The target is a CinA C-terminal domain-containing protein from Pseudomonadota bacteria. The site is a patch of helices and neighboring loops, where small hydrophobic side chains lie beside polar and charged ones. The binder is a 117-residue nanobody.

Target sequence: MERYSDAHLQSLTQALANAMTSGQNMLVTAESCTGGWLAKCCTDRAGSSAWFLYGIVSYSNHAKQRFLNVSPRTLSTFGAVSEQTAAEMAAGALAEPEATISVAITGIAGPTGGSPEKPVGMVCFAWADRTGTVTTATHHFAGNRDEVRRAAVATAIEGLLKTGNMTTGH

Starting nanobody: QLQLVESGGGLVQAGGSMRLSCAASGFDSNTFMGWHRQAPGKQRELVAKIFLRFTYYDDSVKGRFTISRDNTKNTVYLQMNSLKVEDTAVYYCAAQVRRGLLQYTYWGQGTQVTVSS

Computed backbone of the complex, before any changes:
């Protein structure tokens, strides 16, 4: 059975809807390599406007700068696929006052676009909230473009489901 | 009326300190605020920015400069320590306001900082 099947993503999204509603959270998303798939998962559910505000697909460096306030120096120094860029994407997505929590995804879904330092399947994440807490992660997913994108969507949701004592760094 | 007014610039000796202020009338705490600088013959560059509790510093000033804001006074500060001659520039306060999905930048008129050797 495929680990990140459509049914699995729907199950994760149901859990996300419950968690966001329970916590009175309003989610915003910032996607690159997943192309809006995370936002689609959120909006597939009736009533999602109670906990999902908007998603931004920032598929270019220009879009990351313009819509998410990612610094040009961050992009030139660390690249679009980096925890530093993901962290700024997540912070930028919180620009709307109603948003309470954000998640950012930037990575290399393949089949091309990788390098020895940043291979295909490398995906960086950030989760942020309005208190200024940021958590980042880097994952290296196996599989083809579809499988990498599915794994990235699932990982973003799983990170949002984590609560309690999570802290930035270390 | 949206207005950004910088103050606190002037002449300072290398190694010294200076604090810039930006009165940000008409902007709320949900606005990205920042300081940019433009040295003679160079392009304007981002020095530091603040949004909520998120801060960013250009590598050339990290550890020496601190951005902060006082929401009760609608004022953003740039504390500049260990100043170098290469910090000499006109410093501009900037605010980015979201209107719909787009962000628009408002600029102050700038304040001159001159660091003498």
């Amino acid at each position: 059975m495929e680990r990140y099947s459509d049914a699995h993503l729907q199950s994760l999204t149901q859990a996300l809807a419950n968690a966001m509603t329970s916590g009175q959270n309003m989610l915003v998303t910032a996607e690159s390599c997943t192309g809006g798939w995370l936002a689609k998962c959120c909006t597939d559910r009736a009533g999602s406007s109670a906990w999902f505000l908007y998603g931004i697909v920032s598929y270019s460096n220009h879009a990351k700068q313009r819509f998410l306030n990612v610094s040009p120096r961050t992009l030139s120094t660390f690249g679009a696929v980096s925890e530093q860029t993901a962290a700024e994407m997540a912070a930028g997505a919180l620009a709307e006052p109603e948003a309470t929590i954000s998640v950012a995804i930037t990575g290399i879904a393949g089949p091309t676009g990788g390098s020895p330092e940043k291979p295909v399947g490398m995906v960086c994440f950030a989760w942020a909230d309005r208190t200024g807490t940021v958590t980042t992660a880097t994952h290296h997913f196996a599989g083809n473009r579809d499988e990498v994108r599915r794994a990235a969507v699932a990982t973003a949701i799983e990170g949002l489901l984590k609560t309690g004592n999570m802290t930035t760094g270390h | 009326q949206l207005q950004l007014v910088e103050s606190g610039g002037g002449l300072v000796q290398a190694g010294g300190s200076m604090r810039l202020s930006c009165a940000a009338s008409g902007f709320d705490s949900n606005t990205f605020m920042g300081w940019h600088r433009q040295a003679p013959g160079k392009q304007r560059e981002l020095v530091a920015k603040i949004f909520l509790r998120f801060t960013y510093y250009d590598d050339s000033v990290k550890g020496r400069f601190t951005i902060s804001r006082d929401n009760t006074k609608n004022t953003v500060y740039l504390q500049m320590n260990s100043l170098k001659v290469e910090d000499t520039a006109v410093y501009y306060c900037a605010a980015q306001v979201r209107r719909g999905l787009l962000q628009y930048t408002y600029w102050g008129q700038g304040t001159q900082v001159t660091v003498s050797s």

All structures and binding outcomes here are computed predictions, not experimental measurements. Residues are numbered sequentially along each chain, not by an antibody scheme, and belong to the nanobody unless marked as the target's. Each round changes the baseline, the best design so far.

## Round 1: Gly100

Would glutamate in place of Gly100 be an upgrade for binding? No, the prediction is more of a wash. This CDR3 glycine only grazes target Glu96, and glutamate finds no steady partner. Nearby Arg98 gains a hydrogen bond to target Tyr54, without apparent benefit. Glycine stays.

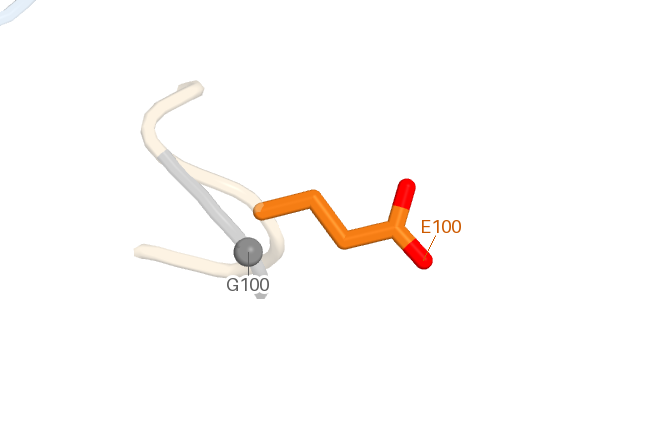
Glutamate in place of Gly100, with the old residue gray and the new one orange; target residues, blue in close-ups, are too distant to appear here. Here and below, any dashes link polar atoms that lie close in one sampled model; the discussion ignores those that don't recur across predictions.

## Round 2: Phe51

How does a variant with leucine in place of Phe51 bind? More weakly than the baseline, by prediction. The CDR2 phenylalanine rests against target Leu94 and Ala95. The variant has no reliably modelled binding position, so its contacts cannot tell us why, and it is dropped.

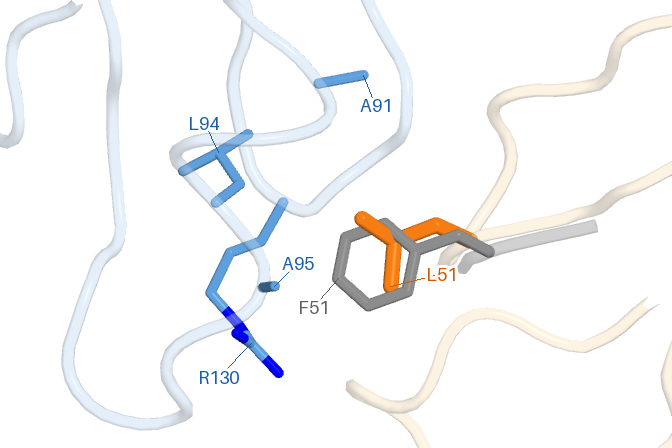
Leucine in place of Phe51, beside target Ala91, Leu94, Ala95 and Arg130.

## Round 3: Gln103

Does leucine in place of Gln103 weaken binding? No, it is predicted to strengthen it. The CDR3 glutamine skims target Arg66, Phe67 and Asn69, whereas leucine settles against target Leu68 and Asn69. A nonpolar side chain probably suits this partly hydrophobic surface better. Elsewhere, Phe32 gains contact with target Ala91, while Asn30 and Arg98 lose contacts with target Ala95. Leu103 joins the baseline.

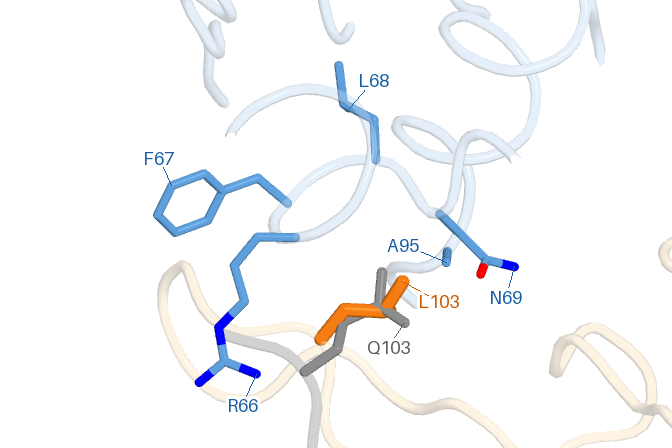
Leucine in place of Gln103, with target Arg66, Phe67, Leu68 and Asn69.

## Round 4: Phe54 and Gln96

Is it true that tyrosine in place of Phe54 and asparagine in place of Gln96 leave binding unaffected? No, predicted binding drops. In CDR3, the shorter asparagine keeps glutamine's hydrogen bond to target Asn69. In CDR2, tyrosine gives up phenylalanine's packing against target Ala91 and only brushes target Glu88. Its hydroxyl may fit poorly there, though neither change is tested alone. Both are discarded.

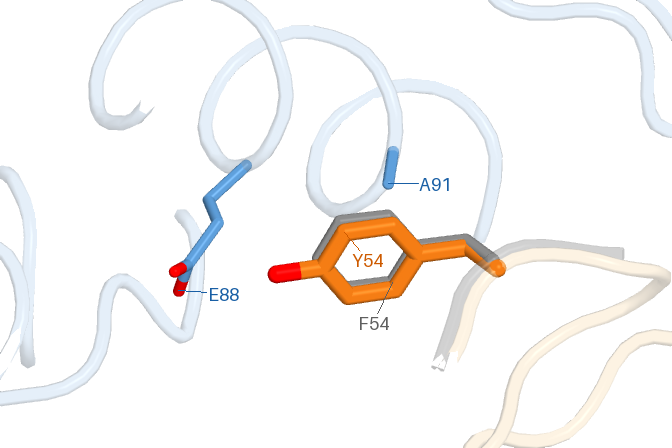
Tyrosine in place of Phe54, near target Glu88 and Ala91.

## Round 5: Phe51 revisited

With Leu103 present, would leucine in place of Phe51 be an upgrade? No, computed binding is about level. Leucine keeps contact with target Leu94 and Ala95 but loses target Ala91. Meanwhile, Asn30 gains hydrogen bonds to the target backbone at Leu94 and Glu96, and Asp28 meets target Pro97, perhaps compensating. Phe51 stays, but the contrast with round 2 suggests that context matters.

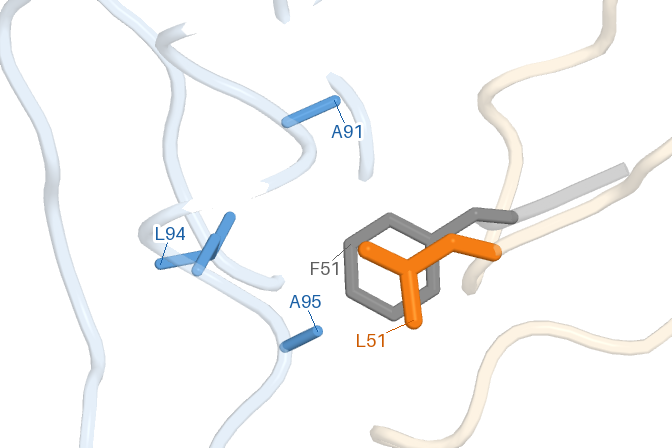
Leucine in place of Phe51, with target Ala91, Leu94 and Ala95.

## Round 6: Asn30 and Phe51

How does the nanobody fare with aspartate in place of Asn30 and leucine in place of Phe51? It is predicted to bind far more weakly. In the baseline, Asn30 of CDR1 lightly touches target Arg130, and Phe51 covers target Ala91, Leu94 and Ala95. The variant cannot be placed with confidence and is dropped.

Since leucine alone is neutral on this baseline, suspicion falls on aspartate, at least in this pairing. Its charged side chain cannot donate hydrogen bonds to backbone oxygens as asparagine can.

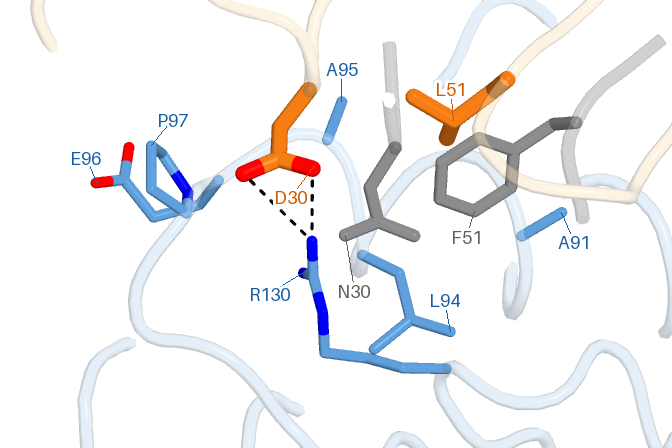
Aspartate in place of Asn30 and leucine in place of Phe51, near target Ala91, Leu94 through Pro97, and Arg130.

## Round 7: Asp28 and Gln96

Do threonine in place of Asp28 and lysine in place of Gln96 weaken binding? No, modelled binding strengthens. Position 28 in CDR1 has no lasting target contact before or after. Lysine keeps the hydrogen bond to target Asn69 and also lies against that residue, while Leu102 gains contact with target Arg66. Packing by the longer side chain is a plausible cause, but the two changes cannot be separated. Both carry forward.

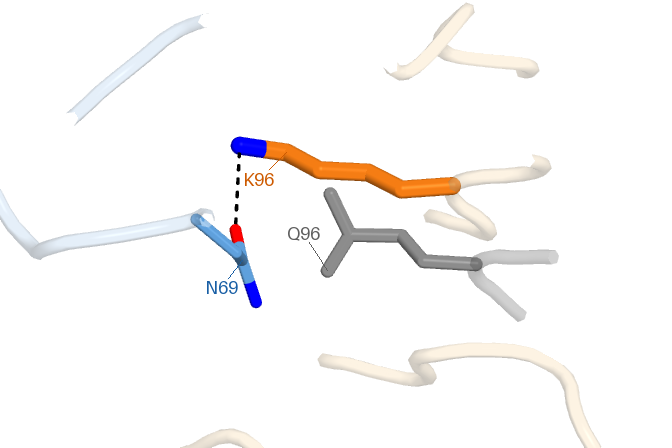
Lysine in place of Gln96, beside target Asn69.

## Round 8: Arg53 and Leu101

Is binding unaffected by leucine in place of Arg53 and phenylalanine in place of Leu101? No, it is expected to fall. Leu53 presses on target Gly132, which arginine only grazes, and Asn30 gains contact with target Glu96. Leu101 brushes target Phe67, and the larger ring extends that loose contact to target Tyr54, Gly55 and Ile56. These contacts do not explain the decline. The baseline stands.

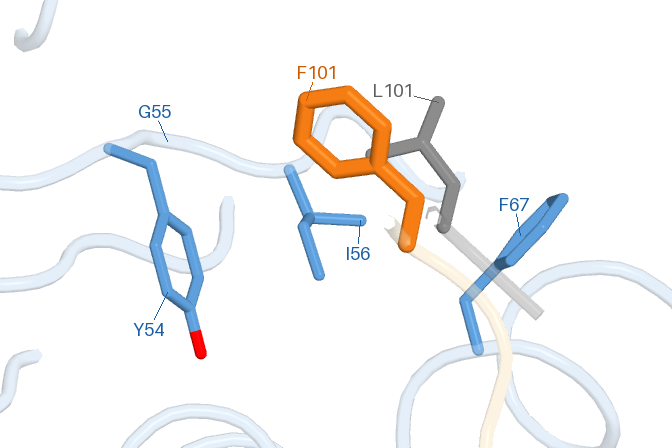
Phenylalanine in place of Leu101, near target Tyr54, Gly55, Ile56 and Phe67.

## Round 9: Asn30 and Arg53

Suppose we put glycine in place of Asn30 and alanine in place of Arg53. Is that an upgrade? No, it is a predicted tie, and neither is kept. Glycine loses hydrogen bonds to target Ala95 and Arg130 and packing against target Pro97. Phe32 and Phe54 shed contacts too. However, Ala53 sits more snugly on target Gly132, and Asp59 forms a salt bridge with target Arg73, which may offset the losses.

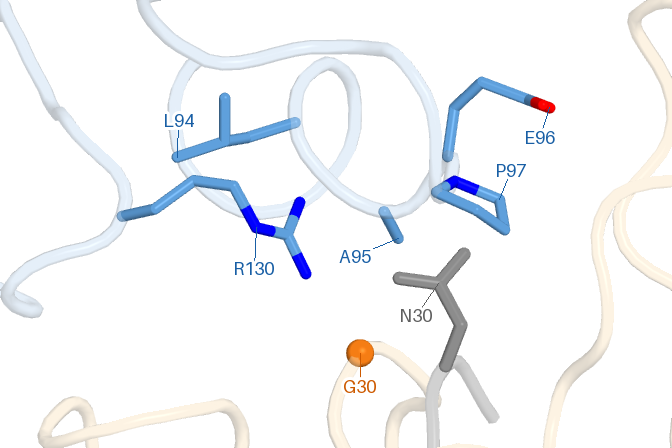
Glycine in place of Asn30, with target Leu94 through Pro97 and Arg130.

## Round 10: Asn30 and Phe32

How does a variant with arginine in place of Asn30 and lysine in place of Phe32 compare? Its predicted binding is far weaker. In the baseline, Asn30 hydrogen bonds to target Ala95 and Arg130, while Phe32 lies across target Asn69, Gly92 and Ala95. No trustworthy arrangement emerges for the variant. Losing a flat ring and adding two positive charges near a target arginine could both hurt. Neither change survives.

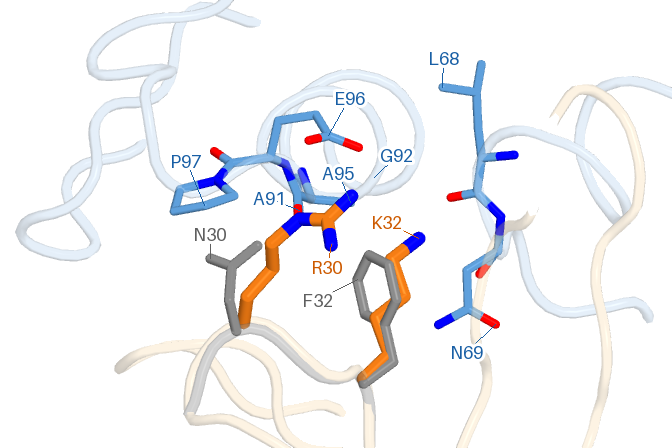
Arginine in place of Asn30 and lysine in place of Phe32, overlaid on the baseline's pose near target Asn69, Gly92, Ala95 and Pro97.

## Round 11: Asn30 and Lys49

Do tyrosine in place of Asn30 and leucine in place of Lys49 weaken binding? Yes, the predicted loss is large. Tyrosine still engages target Pro97 and Arg130 but lacks the backbone hydrogen bond to target Ala95. Lys49, in CDR2, hydrogen bonds to target Asn69 and Ser71 and forms a salt bridge with target Glu88, none of which a leucine side chain can do. That lost network is a likely contributor, although Phe54 also leaves target Leu94. The baseline holds.

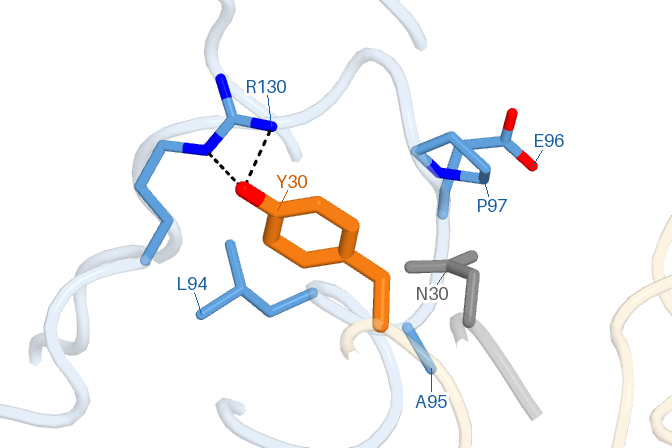
Tyrosine in place of Asn30, beside target Leu94 through Pro97 and Arg130.

## Round 12: Leu102

Is it true that alanine in place of Leu102 leaves binding unaffected? Yes, the prediction is essentially unchanged. This CDR3 leucine contacts target Arg66 and Phe67, and alanine retains only the latter. The reach to target Arg66 therefore seems dispensable, but with nothing gained, leucine stays.

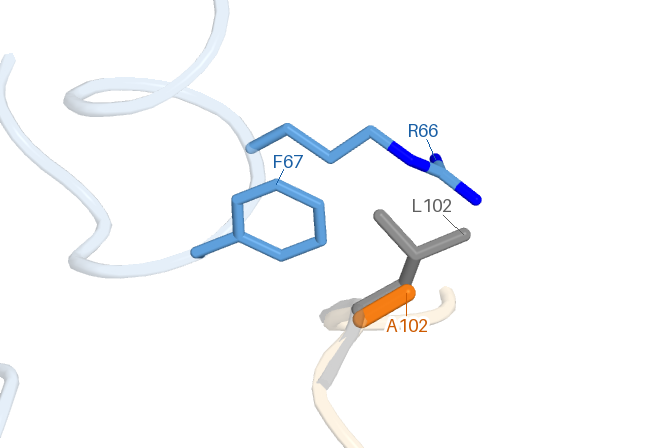
Alanine in place of Leu102, with target Arg66 and Phe67.

## Round 13: Phe51 and Tyr56

Would leucine in place of Phe51 and valine in place of Tyr56 be an upgrade? Yes, a large predicted one. Leucine adds target Ala91 to the ring's contacts with target Leu94 and Ala95. Valine rests on target Glu88, whereas tyrosine leans on target Ser71. Asn30 gains hydrogen bonds to the target backbone at Leu94 and Glu96, and Leu52 reaches target Gly132, though Phe32 and Phe54 lose some packing.

Two smaller side chains may let CDR2 seat better. Leucine alone brings no gain on earlier baselines, and valine is untested alone, so the credit goes to the pair. Both enter the baseline.

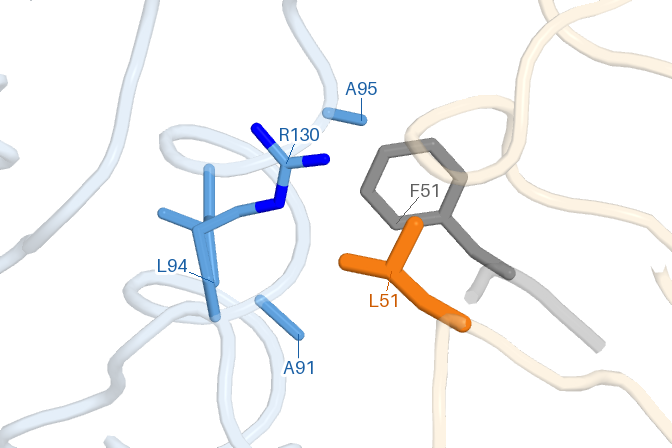
Leucine in place of Phe51, among target Ala91, Leu94, Ala95 and Arg130.

## Round 14: Ser29 and Phe54

How does the nanobody bind with phenylalanine in place of Ser29 and tryptophan in place of Phe54? Far more weakly, according to the prediction. Ser29 has no steady partner, and its replacement merely grazes target Arg130. Tryptophan touches the same target residues as Phe54: Ala87, Glu88, Ala91 and Val134. Asn30 loses its hydrogen bond to target Leu94, while Phe32 and Leu101 gain packing. The contacts hardly account for so large a fall, and the pair is dropped.

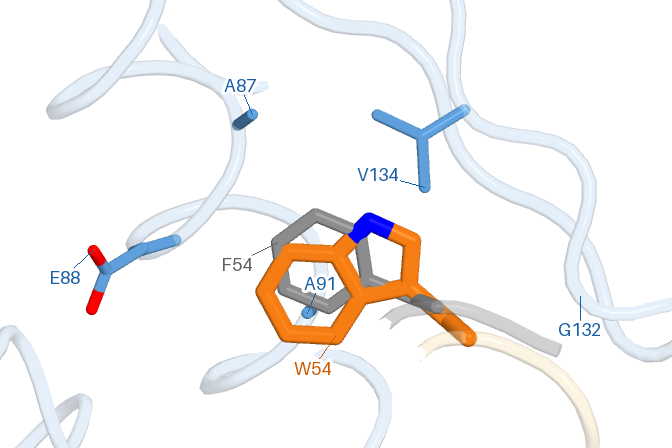
Tryptophan in place of Phe54, with target Ala87, Glu88, Ala91 and Val134.

## Round 15: Arg53 and Phe54

Do alanine in place of Arg53 and tryptophan in place of Phe54 weaken binding? Yes, they are predicted to. Arg53 now hydrogen bonds to the backbone of target Thr131, and alanine loses that link. Tryptophan again finds no new partners for its extra bulk. Either change could be responsible, and neither is kept.

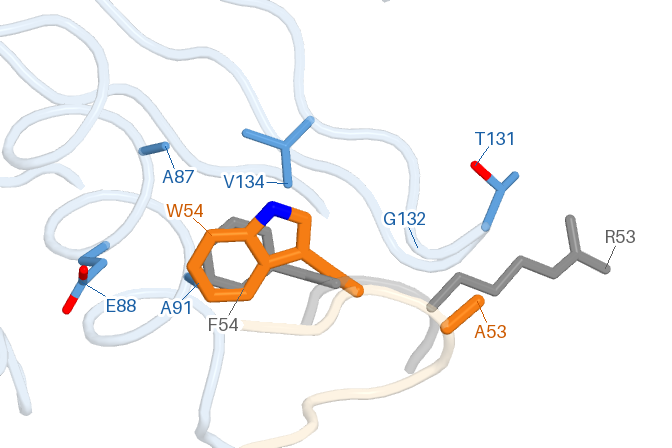
Alanine in place of Arg53 and tryptophan in place of Phe54, near target Glu88, Ala91, Thr131, Gly132 and Val134.

## Round 16: Lys49 and Lys96

Would serine in place of Lys49 and histidine in place of Lys96 leave binding as it is? No, computed binding falls sharply. Lys49 ties together target Asn69, Ser71 and Glu88, and Lys96 lies against that same asparagine. The variant's placement is uncertain, but shorter, largely uncharged side chains probably cannot reproduce these interactions. Both lysines remain.

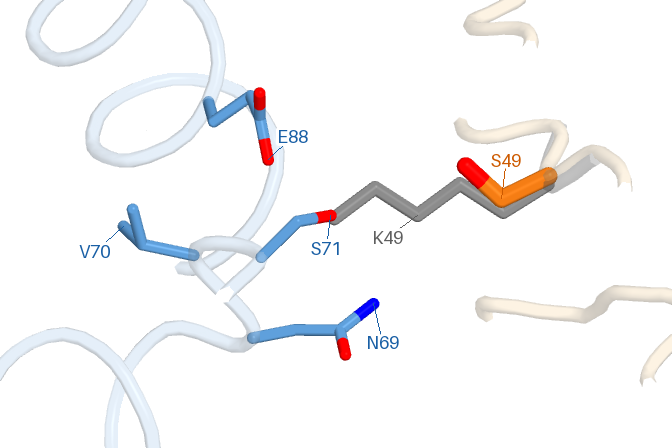
Serine in place of Lys49, overlaid on the baseline's pose beside target Asn69, Val70, Ser71 and Glu88.

## Round 17: Phe54 and Val56

Suppose we put tryptophan in place of Phe54 and alanine in place of Val56. Is that an upgrade? No, it is a predicted downgrade. Tryptophan keeps target Glu88, Ala91 and Val134 but loses target Ala87, and alanine lacks valine's contact with target Glu88. The baseline stays. Every variant with Trp54 fares worse, hinting that the ring is too large, though it always comes with another change.

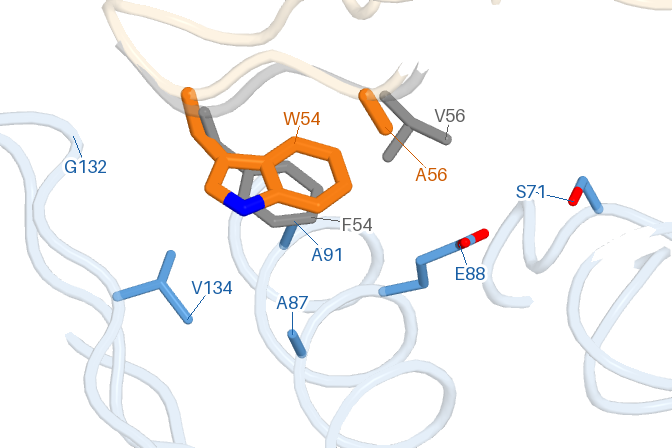
Tryptophan in place of Phe54 and alanine in place of Val56, with target Ser71, Ala87, Glu88, Ala91 and Val134.

## Round 18: Leu51 and Leu101

How does a variant with glutamine in place of Leu51 and valine in place of Leu101 compare? It is expected to bind far more weakly. Valine, like Leu101, only skims target Ile56 and Phe67. Glutamine gains a hydrogen bond to the backbone of target Ala91 but loses packing against target Leu94 and Ala95, although Phe32 picks up the latter. A polar amide on this hydrophobic patch is the likelier culprit. Both changes are discarded.

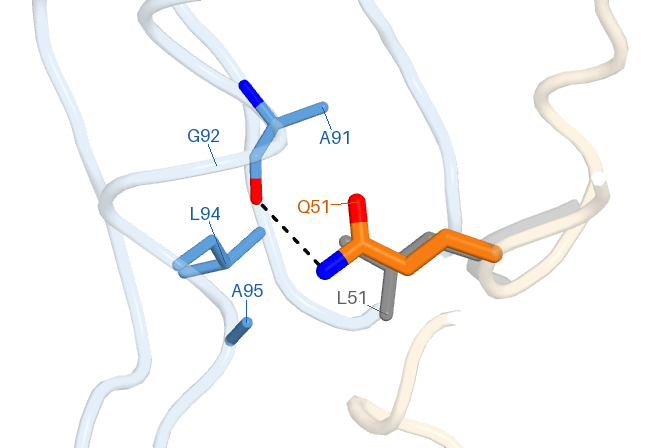
Glutamine in place of Leu51, beside target Ala91, Gly92, Leu94 and Ala95.

## What this target wants

The best design comes from round 13 and carries Thr28, Leu51, Val56, Lys96 and Leu103. It is predicted to bind far better than the starting nanobody, with a confidently modelled interface.

Final nanobody: QLQLVESGGGLVQAGGSMRLSCAASGFTSNTFMGWHRQAPGKQRELVAKILLRFTVYDDSVKGRFTISRDNTKNTVYLQMNSLKVEDTAVYYCAAKVRRGLLLYTYWGQGTQVTVSS

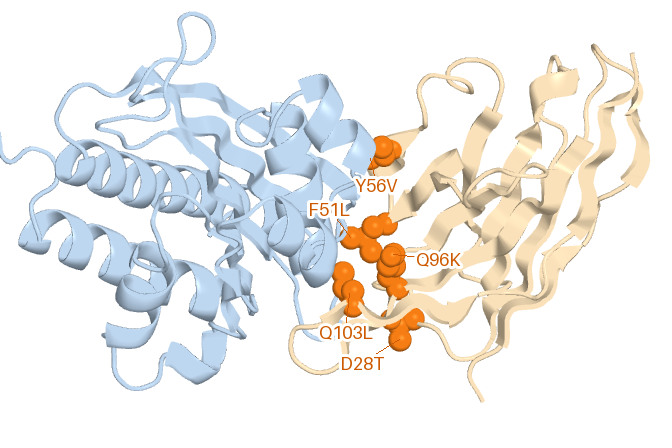
The final complex, with the target pale blue, the nanobody pale orange and side chains that differ from the start as orange spheres.

The predictions favor a hydrophobic center around target Ala91, covered by Phe32, Leu51 and Phe54, with Val56 alongside on target Glu88. Fit appears to matter more than bulk: leucine at 51 and valine at 56 together outperform two aromatic rings. In CDR3, nonpolar Leu103 suits the target stretch from Phe67 to Asn69, while position 102 tolerates alanine.

Around that center, they favor well-placed polar groups. Long, positive Lys49 links target Asn69, Ser71 and Glu88, and Lys96 rests on target Asn69. The neutral amide of Asn30 suits the target backbone at Leu94, Glu96 and Ala99, although glycine is tolerated in one pairing. Arg53, Asp58 and Arg98 add links to target Thr131, Arg73 and Tyr54, respectively.

The warnings come from paired changes and are less certain. The predictions argue against replacing Lys49, putting charged or bulky residues at 30, making 32 or 51 polar, and enlarging Phe54 to tyrosine or tryptophan.